# Editing a nanobody against a bacterial DUF4440 protein

The starting design is a 118-residue nanobody that sits against the β-strands of its target, a bacterial DUF4440 domain-containing protein. All structures and binding effects here come from computation, not experiment.

Target sequence: MSLTDAEMATLESLEESLWKSETRFDLAHQEKVFAPDFFEFGRSGRKYTRDQLVKAERQPIKAKLPLQDFKIHPLDSKNVLITYISEVLYEELERANRCSVWSLTPDGWQLRFHQGTPIP

Starting nanobody: QVQLQESGGGLVQAGGSLRLSCAASGTTSSIIFMGWYRQAPGKERELVAGILSVGLTLYADSVKSRFTISRDNAKNTVYLQMNSLKPEDTAVYYCAALALTKGFTFYWGQGTQVTVSS

Computed backbone of the complex, before any changes:
Amino acid sequence: MSLTDAEMATLESLEESLWKSETRFDLAHQEKVFAPDFFEFGRSGRKYTRDQLVKAERQPIKAKLPLQDFKIHPLDSKNVLITYISEVLYEELERANRCSVWSLTPDGWQLRFHQGTPIP
Amino acid sequence: QVQLQESGGGLVQAGGSLRLSCAASGTTSSIIFMGWYRQAPGKERELVAGILSVGLTLYADSVKSRFTISRDNAKNTVYLQMNSLKPEDTAVYYCAALALTKGFTFYWGQGTQVTVSS
Repeated sequence: MSLTDAEMATLESLEESLWKSETRFDLAHQEKVFAPDFFEFGRSGRKYTRDQLVKAERQPIKAKLPLQDFKIHPLDSKNVLITYISEVLYEELERANRCSVWSLTPDGWQLRFHQGTPIP
Repeated sequence: QVQLQESGGGLVQAGGSLRLSCAASGTTSSIIFMGWYRQAPGKERELVAGILSVGLTLYADSVKSRFTISRDNAKNTVYLQMNSLKPEDTAVYYCAALALTKGFTFYWGQGTQVTVSS
């Protein structure tokens, strides 16, 4: 259950696209990247659906790139778990443990799940 | 450490059903994913169905609508209900668990044979 270097680079670029205002809030990118059944657990543990995230207002994202401690854990050749540490400047700098699940479809890799848990 | 015990395999006629069980023991609180993989002769091992602790289920296209993965958290057990079985489903089925320890560790069961006769 291994991925090529090219596949890993693609997945890293896709995860990073979630942290850039120009891609995160672009309608064509959202439509391509978010799976129809996508959901996320937010900072408070609240669940958010695909529709809620696509309809979110555009805002600046002040995240440190490249993503720290970025690791891909293949479940098989078409399903991967991604983990990393995010650093985002909101009112204060926030670090969080992050987890994403991506699935490969005929239309490319699509995000199925995301969760962030703030690090105190 | 996690140990996985599979059961429920066997011989069945095409169109029939089987239910596989996989009980996890040991440090089960660290498990974030459990799934069923299968390997037919001459083929690579493939994910058949999986379930994450957060509730997300994953299915191979070849088994969607026919197979259902479920979980009994009280027993740390996952089940694979296999309906409308076809000869091409014949394989050794392996339970696997992904645990978060100091890193990510996959644990594997010994496998159980499923044979679907035409």

Residues are numbered sequentially along each chain, without an antibody numbering scheme. The binder's CDR2 loop spreads L52, V54, L56 and L58 over target F39, F41, N79, V101, R112 and F113. Binder F33, Y37 and F106 gather around target L75, while binder F104 meets target H73, L81 and T83. From the framework, L47 touches target D76, and Y37 and W108 touch target M1.

Each variant is made from the best design so far and compared with it. Edits always name binder residues.

## 1. V54A

V54 in CDR2 rests against target F41 and F113. What consequence would you predict for engagement if it shrinks to alanine?

Probably weaker engagement, so valine stays. Alanine still touches both rings, but with two fewer methyl groups it likely covers less of this hydrophobic surface.

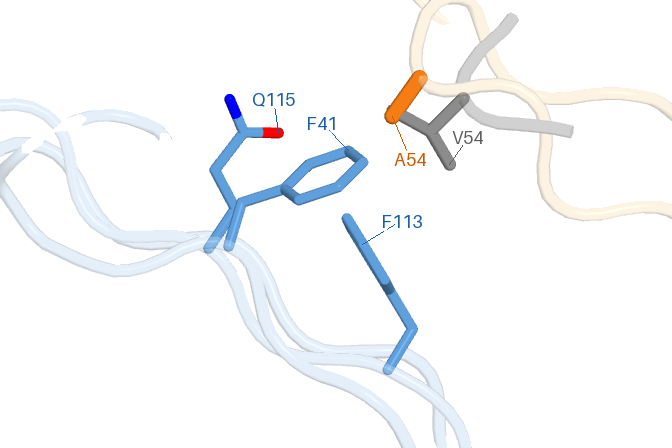
V54A beside target F41, F113 and Q115, with the old side chain gray, the new one orange and target residues blue. Only one of the repeated predictions is pictured each time, with dashes for its possible hydrogen bonds; a bond that most other predictions lack is treated as absent in the text.

## 2. L98I

L98 in CDR3 only grazes target L75 and L81. Is there any binding benefit from isoleucine?

No predicted benefit and no harm, so leucine stays. Isoleucine brushes L75 alone, and binder F106 loses its packing on that residue. Moving a branch on such a lightly engaged side chain seems to matter little.

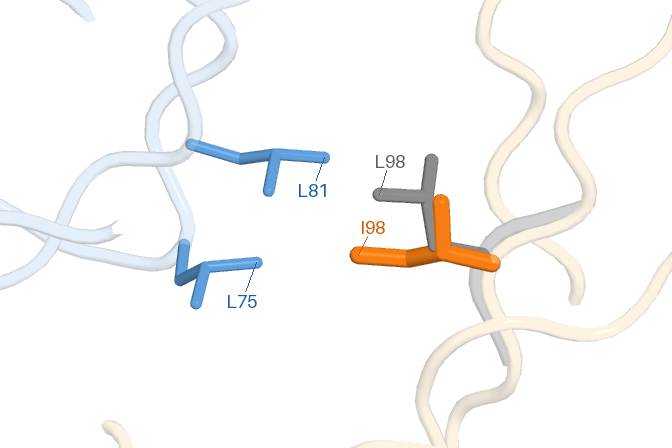
L98I with target L75 and L81.

## 3. F33W

F33 in CDR1 lies against target L75. Is the larger ring of tryptophan good or bad for binding?

Bad, by prediction, and the edit is dropped. Tryptophan keeps the L75 contact. Elsewhere, binder I32, L52 and L98 gain contacts while the framework lets go of target M1. That rearrangement suggests the double ring fits only by shifting its surroundings.

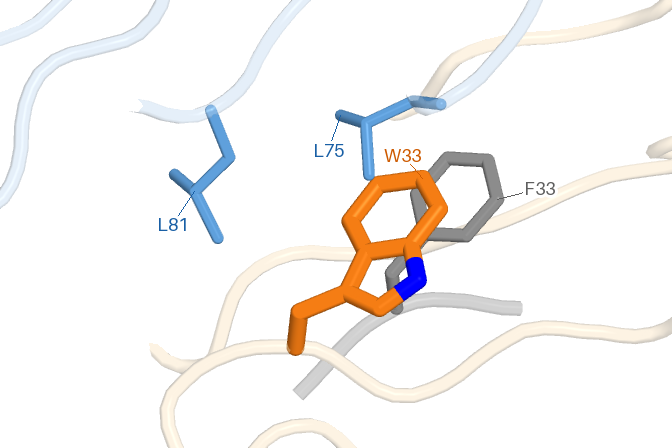
F33W with target L75 and L81.

## 4. I32L

I32 in CDR1 makes only glancing contact with target L81. Is the leucine variant predicted to be the better binder here?

No, it is predicted to be comparable, and isoleucine remains. Leucine settles against L81 and C99, while binder L56 gains target F113 and binder L98 gains target H73. The contacts do not explain why this extra packing brings no advantage.

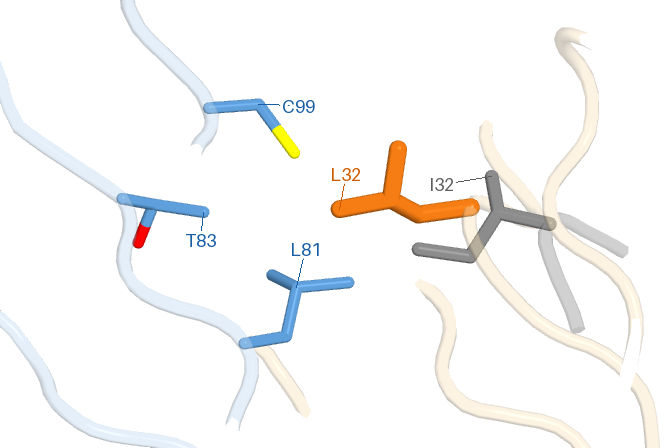
I32L with target L81, T83 and C99.

## 5. L58I

L58 in CDR2 leans on target N79. Will isoleucine let the binder engage the target more strongly?

No, about as strongly in the model, so L58 is retained. Isoleucine touches the same asparagine. A hydrocarbon resting on a polar side chain may have little reason to favor one branching pattern.

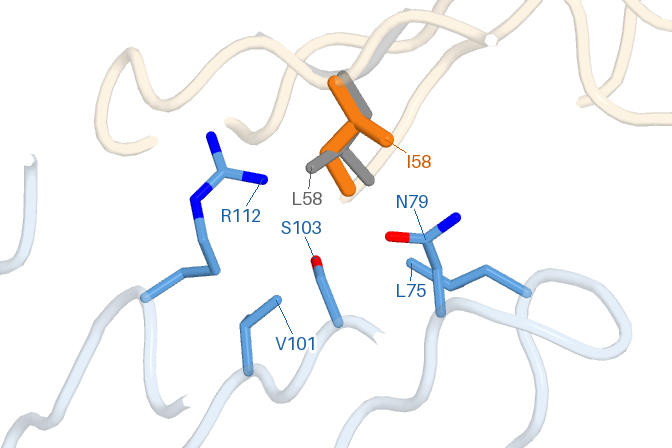
L58I with target L75, N79, V101, S103 and R112.

## 6. L56V

L56 in CDR2 spans target F39, V101 and R112. How would the shorter valine change the interaction?

It is predicted to weaken it, and the edit is discarded. Valine keeps F39 and picks up F113 but loses V101 and R112. The backbone of binder L47 gains a hydrogen bond to target D76, which apparently cannot make up for the shorter reach.

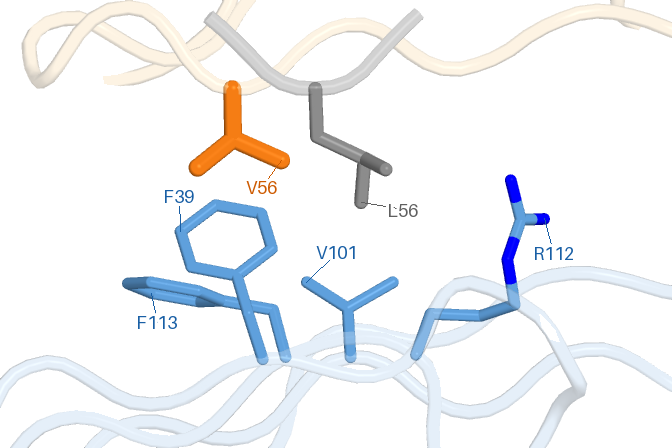
L56V with target F39, V101, R112 and F113.

## 7. L56W

The same leucine, against target F39, V101 and R112, now becomes tryptophan. What would you predict for engagement?

Probably stronger engagement, and this becomes the best design so far. Tryptophan keeps all of leucine's partners and adds F113. Binder I32 and L52 gain packing on target L81, and L52 also on F113, while the contacts with target M1 and between binder F106 and target L75 fade.

The broad indole ring likely suits a patch of aromatic rings, a valine and the long side chain of an arginine. Together with the valine result, this suggests that position 56 rewards coverage.

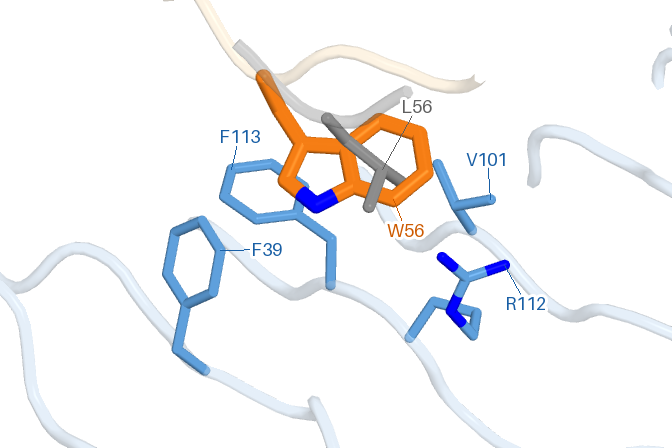
L56W with target F39, V101, R112 and F113.

## 8. F104I

With W56 in place, F104 in CDR3 touches target K71 and H73. Does isoleucine offer any binding benefit?

Neither benefit nor harm is predicted, so the edit is not kept. Isoleucine meets the same residues, which suggests that an aromatic ring is not essential here.

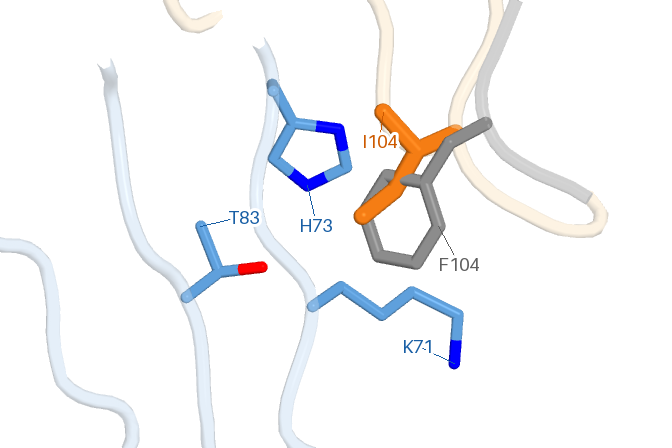
F104I with target K71, H73 and T83.

## 9. F104Y

Tyrosine adds a hydroxyl to the ring that lies against target K71 and H73. Is that good or bad for binding?

Good, according to the prediction, and Y104 joins W56 in the best design so far. Tyrosine keeps both contacts and also reaches T83. All of these neighbors are polar, so a side chain with a polar group may suit them, although no new hydrogen bond is seen.

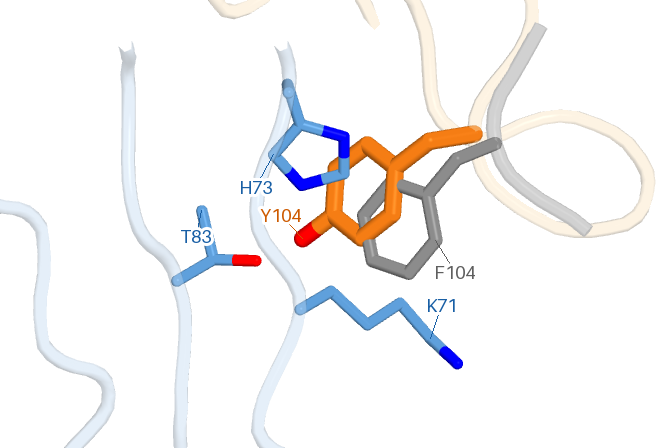
F104Y with target K71, H73 and T83.

## 10. Y104N

Y104 now lies against target K71, H73 and T83. Is a variant with the small, polar asparagine predicted to bind better?

No, the prediction is comparable, and tyrosine stays. Asparagine touches only H73, yet giving up K71 and T83 carries no clear cost. Tyrosine's advantage is therefore hard to credit to the T83 contact alone, and polarity may matter more than size.

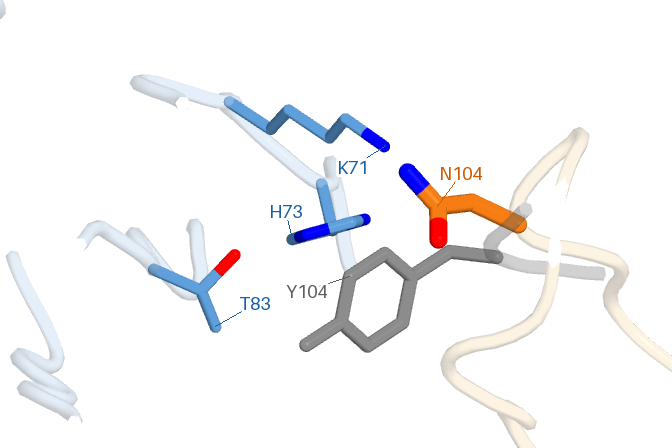
Y104N with target K71, H73 and T83.

## 11. L52I

L52 in CDR2 sits against target L81 and F113. Will isoleucine let the binder engage more strongly?

No, less strongly by prediction, so leucine stays. Isoleucine keeps F113 but loses L81. It is the same size as leucine but branches nearer the backbone, a shape that probably cannot bridge the two.

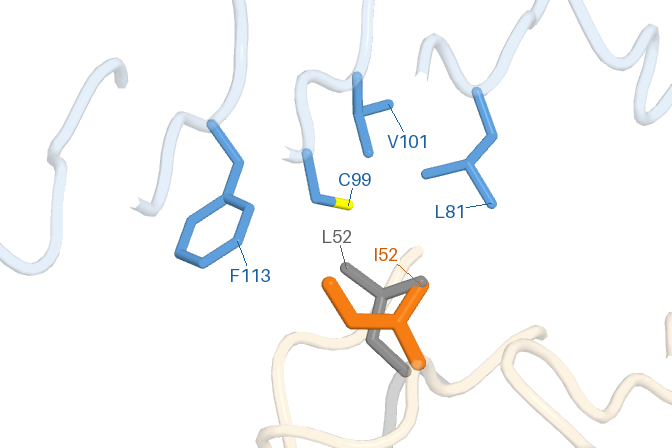
L52I with target L81, C99, V101 and F113.

## 12. L52F

How would the interaction change if that leucine, bridging target L81 and F113, became phenylalanine?

It would be greatly weakened in the model, and the edit is rejected. The ring touches L75, L81 and V101 but leaves F113. Binder I32 moves from target L81 to C99, and binder Y37 loses its hydrogen bond to the backbone of target L75. Despite some new contacts elsewhere, the extra bulk seems to disturb the fit. Hydrophobicity alone is apparently not enough at position 52.

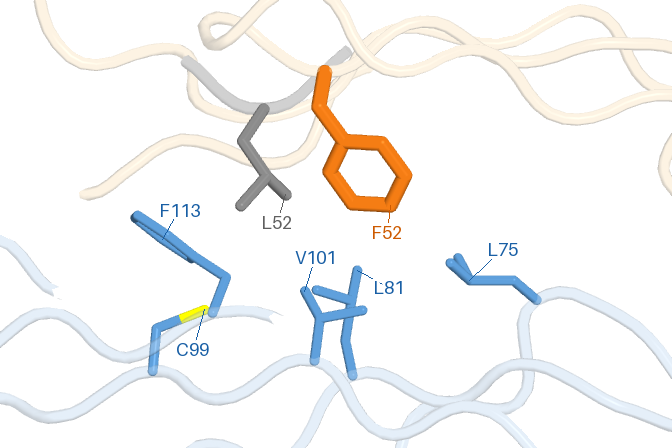
L52F with target L75, L81, C99, V101 and F113.

## 13. F33M

F33 still rests on target L75. What consequence do you predict if flexible methionine replaces the ring?

Probably much weaker engagement, so phenylalanine stays. Methionine also touches L75, and the contacts do not account for so large a drop. Since tryptophan fared worse too, the site may want a flat, rigid side chain of just phenylalanine's size.

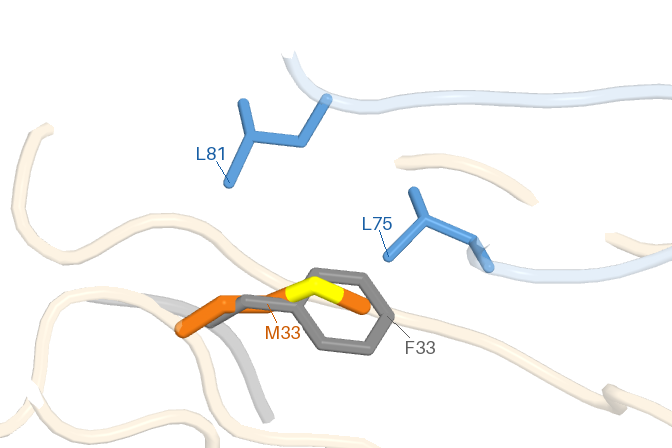
F33M with target L75 and L81.

## 14. F106L

F106 in CDR3 now only skims target P74 and L75. Is there any binding benefit from leucine?

None: it is a predicted liability and is not kept. Leucine makes no lasting contact with the target. The ring's light touch may be worth more than it appears, or the ring may help hold CDR3 in shape.

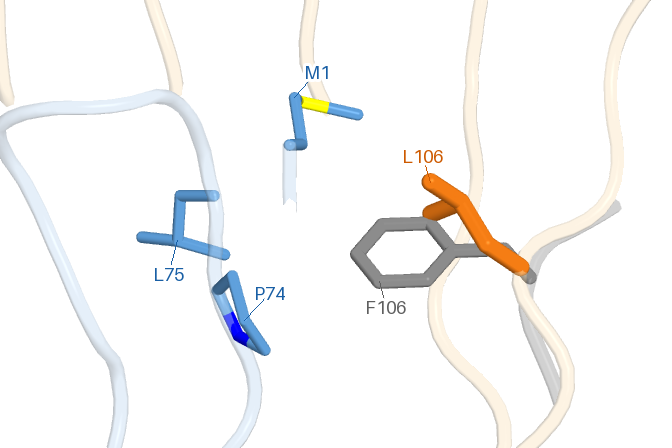
F106L with target M1, P74 and L75.

## 15. Y104H

Y104 touches target K71, H73 and T83. Is histidine, a smaller polar ring, good or bad for binding?

Neither, as predicted, and tyrosine remains. Histidine keeps K71 and H73 but not T83. Like asparagine, it roughly matches tyrosine, which fits a mild preference for a polar group here.

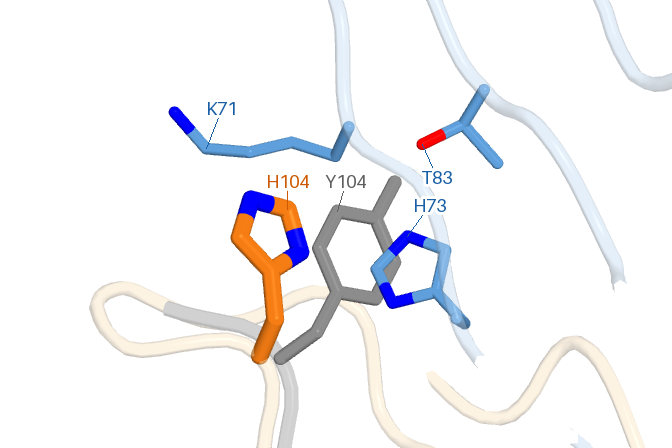
Y104H with target K71, H73 and T83.

## 16. S53N

S53 in CDR2 has no consistent contact with the target. Is the asparagine variant predicted to be the better binder?

No, it comes out comparable, so serine stays. Asparagine also stays clear of the target, and trading one small polar residue for another probably leaves the interface undisturbed.

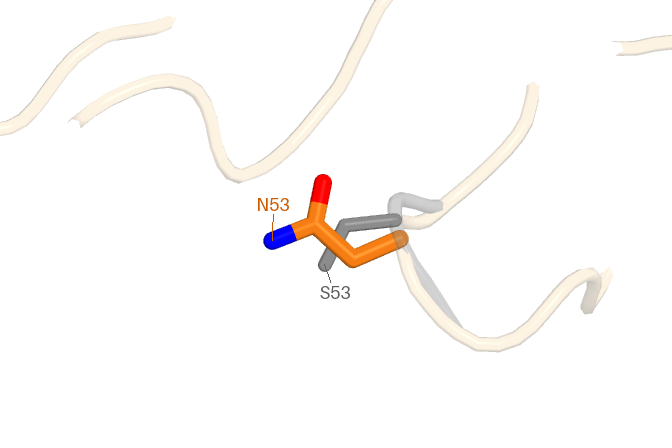
S53N, with no target residue close enough to be drawn.

## 17. I32L

With W56 and Y104 present, I32 sits against target L81. Will leucine let this version of the binder engage more strongly?

Yes, more strongly by prediction, and the edit is kept. Leucine reaches both L81 and C99. Binder F33 gains L81 and binder F106 regains L75, while Y104 lets go of target K71.

The same edit made no clear difference in variant 4, where leucine had the same partners. Its value here may come from tighter packing of its neighbors around target L75 and L81. Whether that depends on W56, Y104 or both is not isolated.

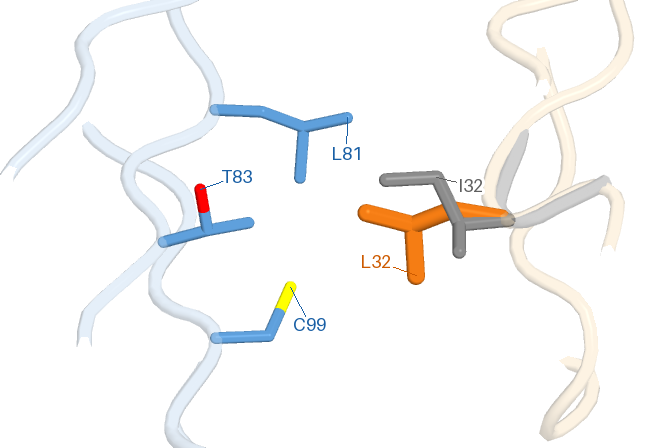
I32L with target L81, T83 and C99.

## The best design overall

The best design carries I32L+L56W+F104Y. It is predicted to bind far better than the starting nanobody, and its interface is modelled with confidence.

Final nanobody: QVQLQESGGGLVQAGGSLRLSCAASGTTSSILFMGWYRQAPGKERELVAGILSVGWTLYADSVKSRFTISRDNAKNTVYLQMNSLKPEDTAVYYCAALALTKGYTFYWGQGTQVTVSS

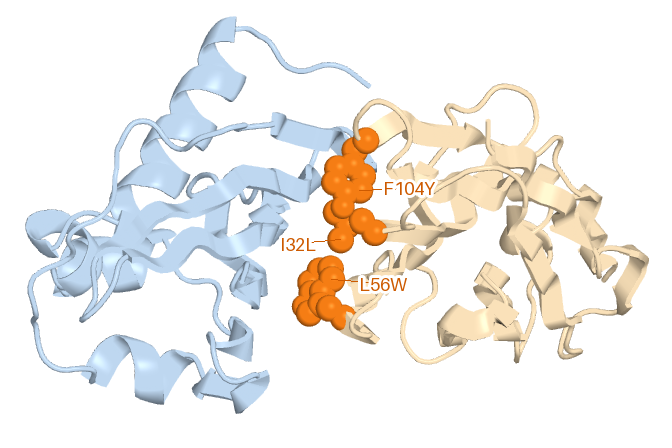
The whole final complex, with the target pale blue, the binder pale orange and the side chains that differ from the start as orange spheres.

## What does this target want from a binder?

The predictions favor well-fitted hydrophobic side chains across the target's strands. Around target L75, L81 and C99, they favor phenylalanine at binder positions 33 and 106, with leucine at 32 once W56 and Y104 are present. Binder Y37 hydrogen-bonds to the backbone of target L75, and binder L52 bridges target L81 and F113.

On the neighboring patch, the predictions favor a broad tryptophan at binder position 56, covering target F39, V101, R112 and F113, and valine over alanine at 54, against target F41 and F113. Near target H73, binder position 104 does well with tyrosine and about equally with histidine or asparagine. Binder positions 53, 58 and 98 tolerate the conservative edits tried.

The edits to avoid are those that shrink binder positions 54, 56 or 106, or reshape 33 or 52. The largest predicted losses come from F33M and L52F, even though both new side chains are hydrophobic and still touch the target.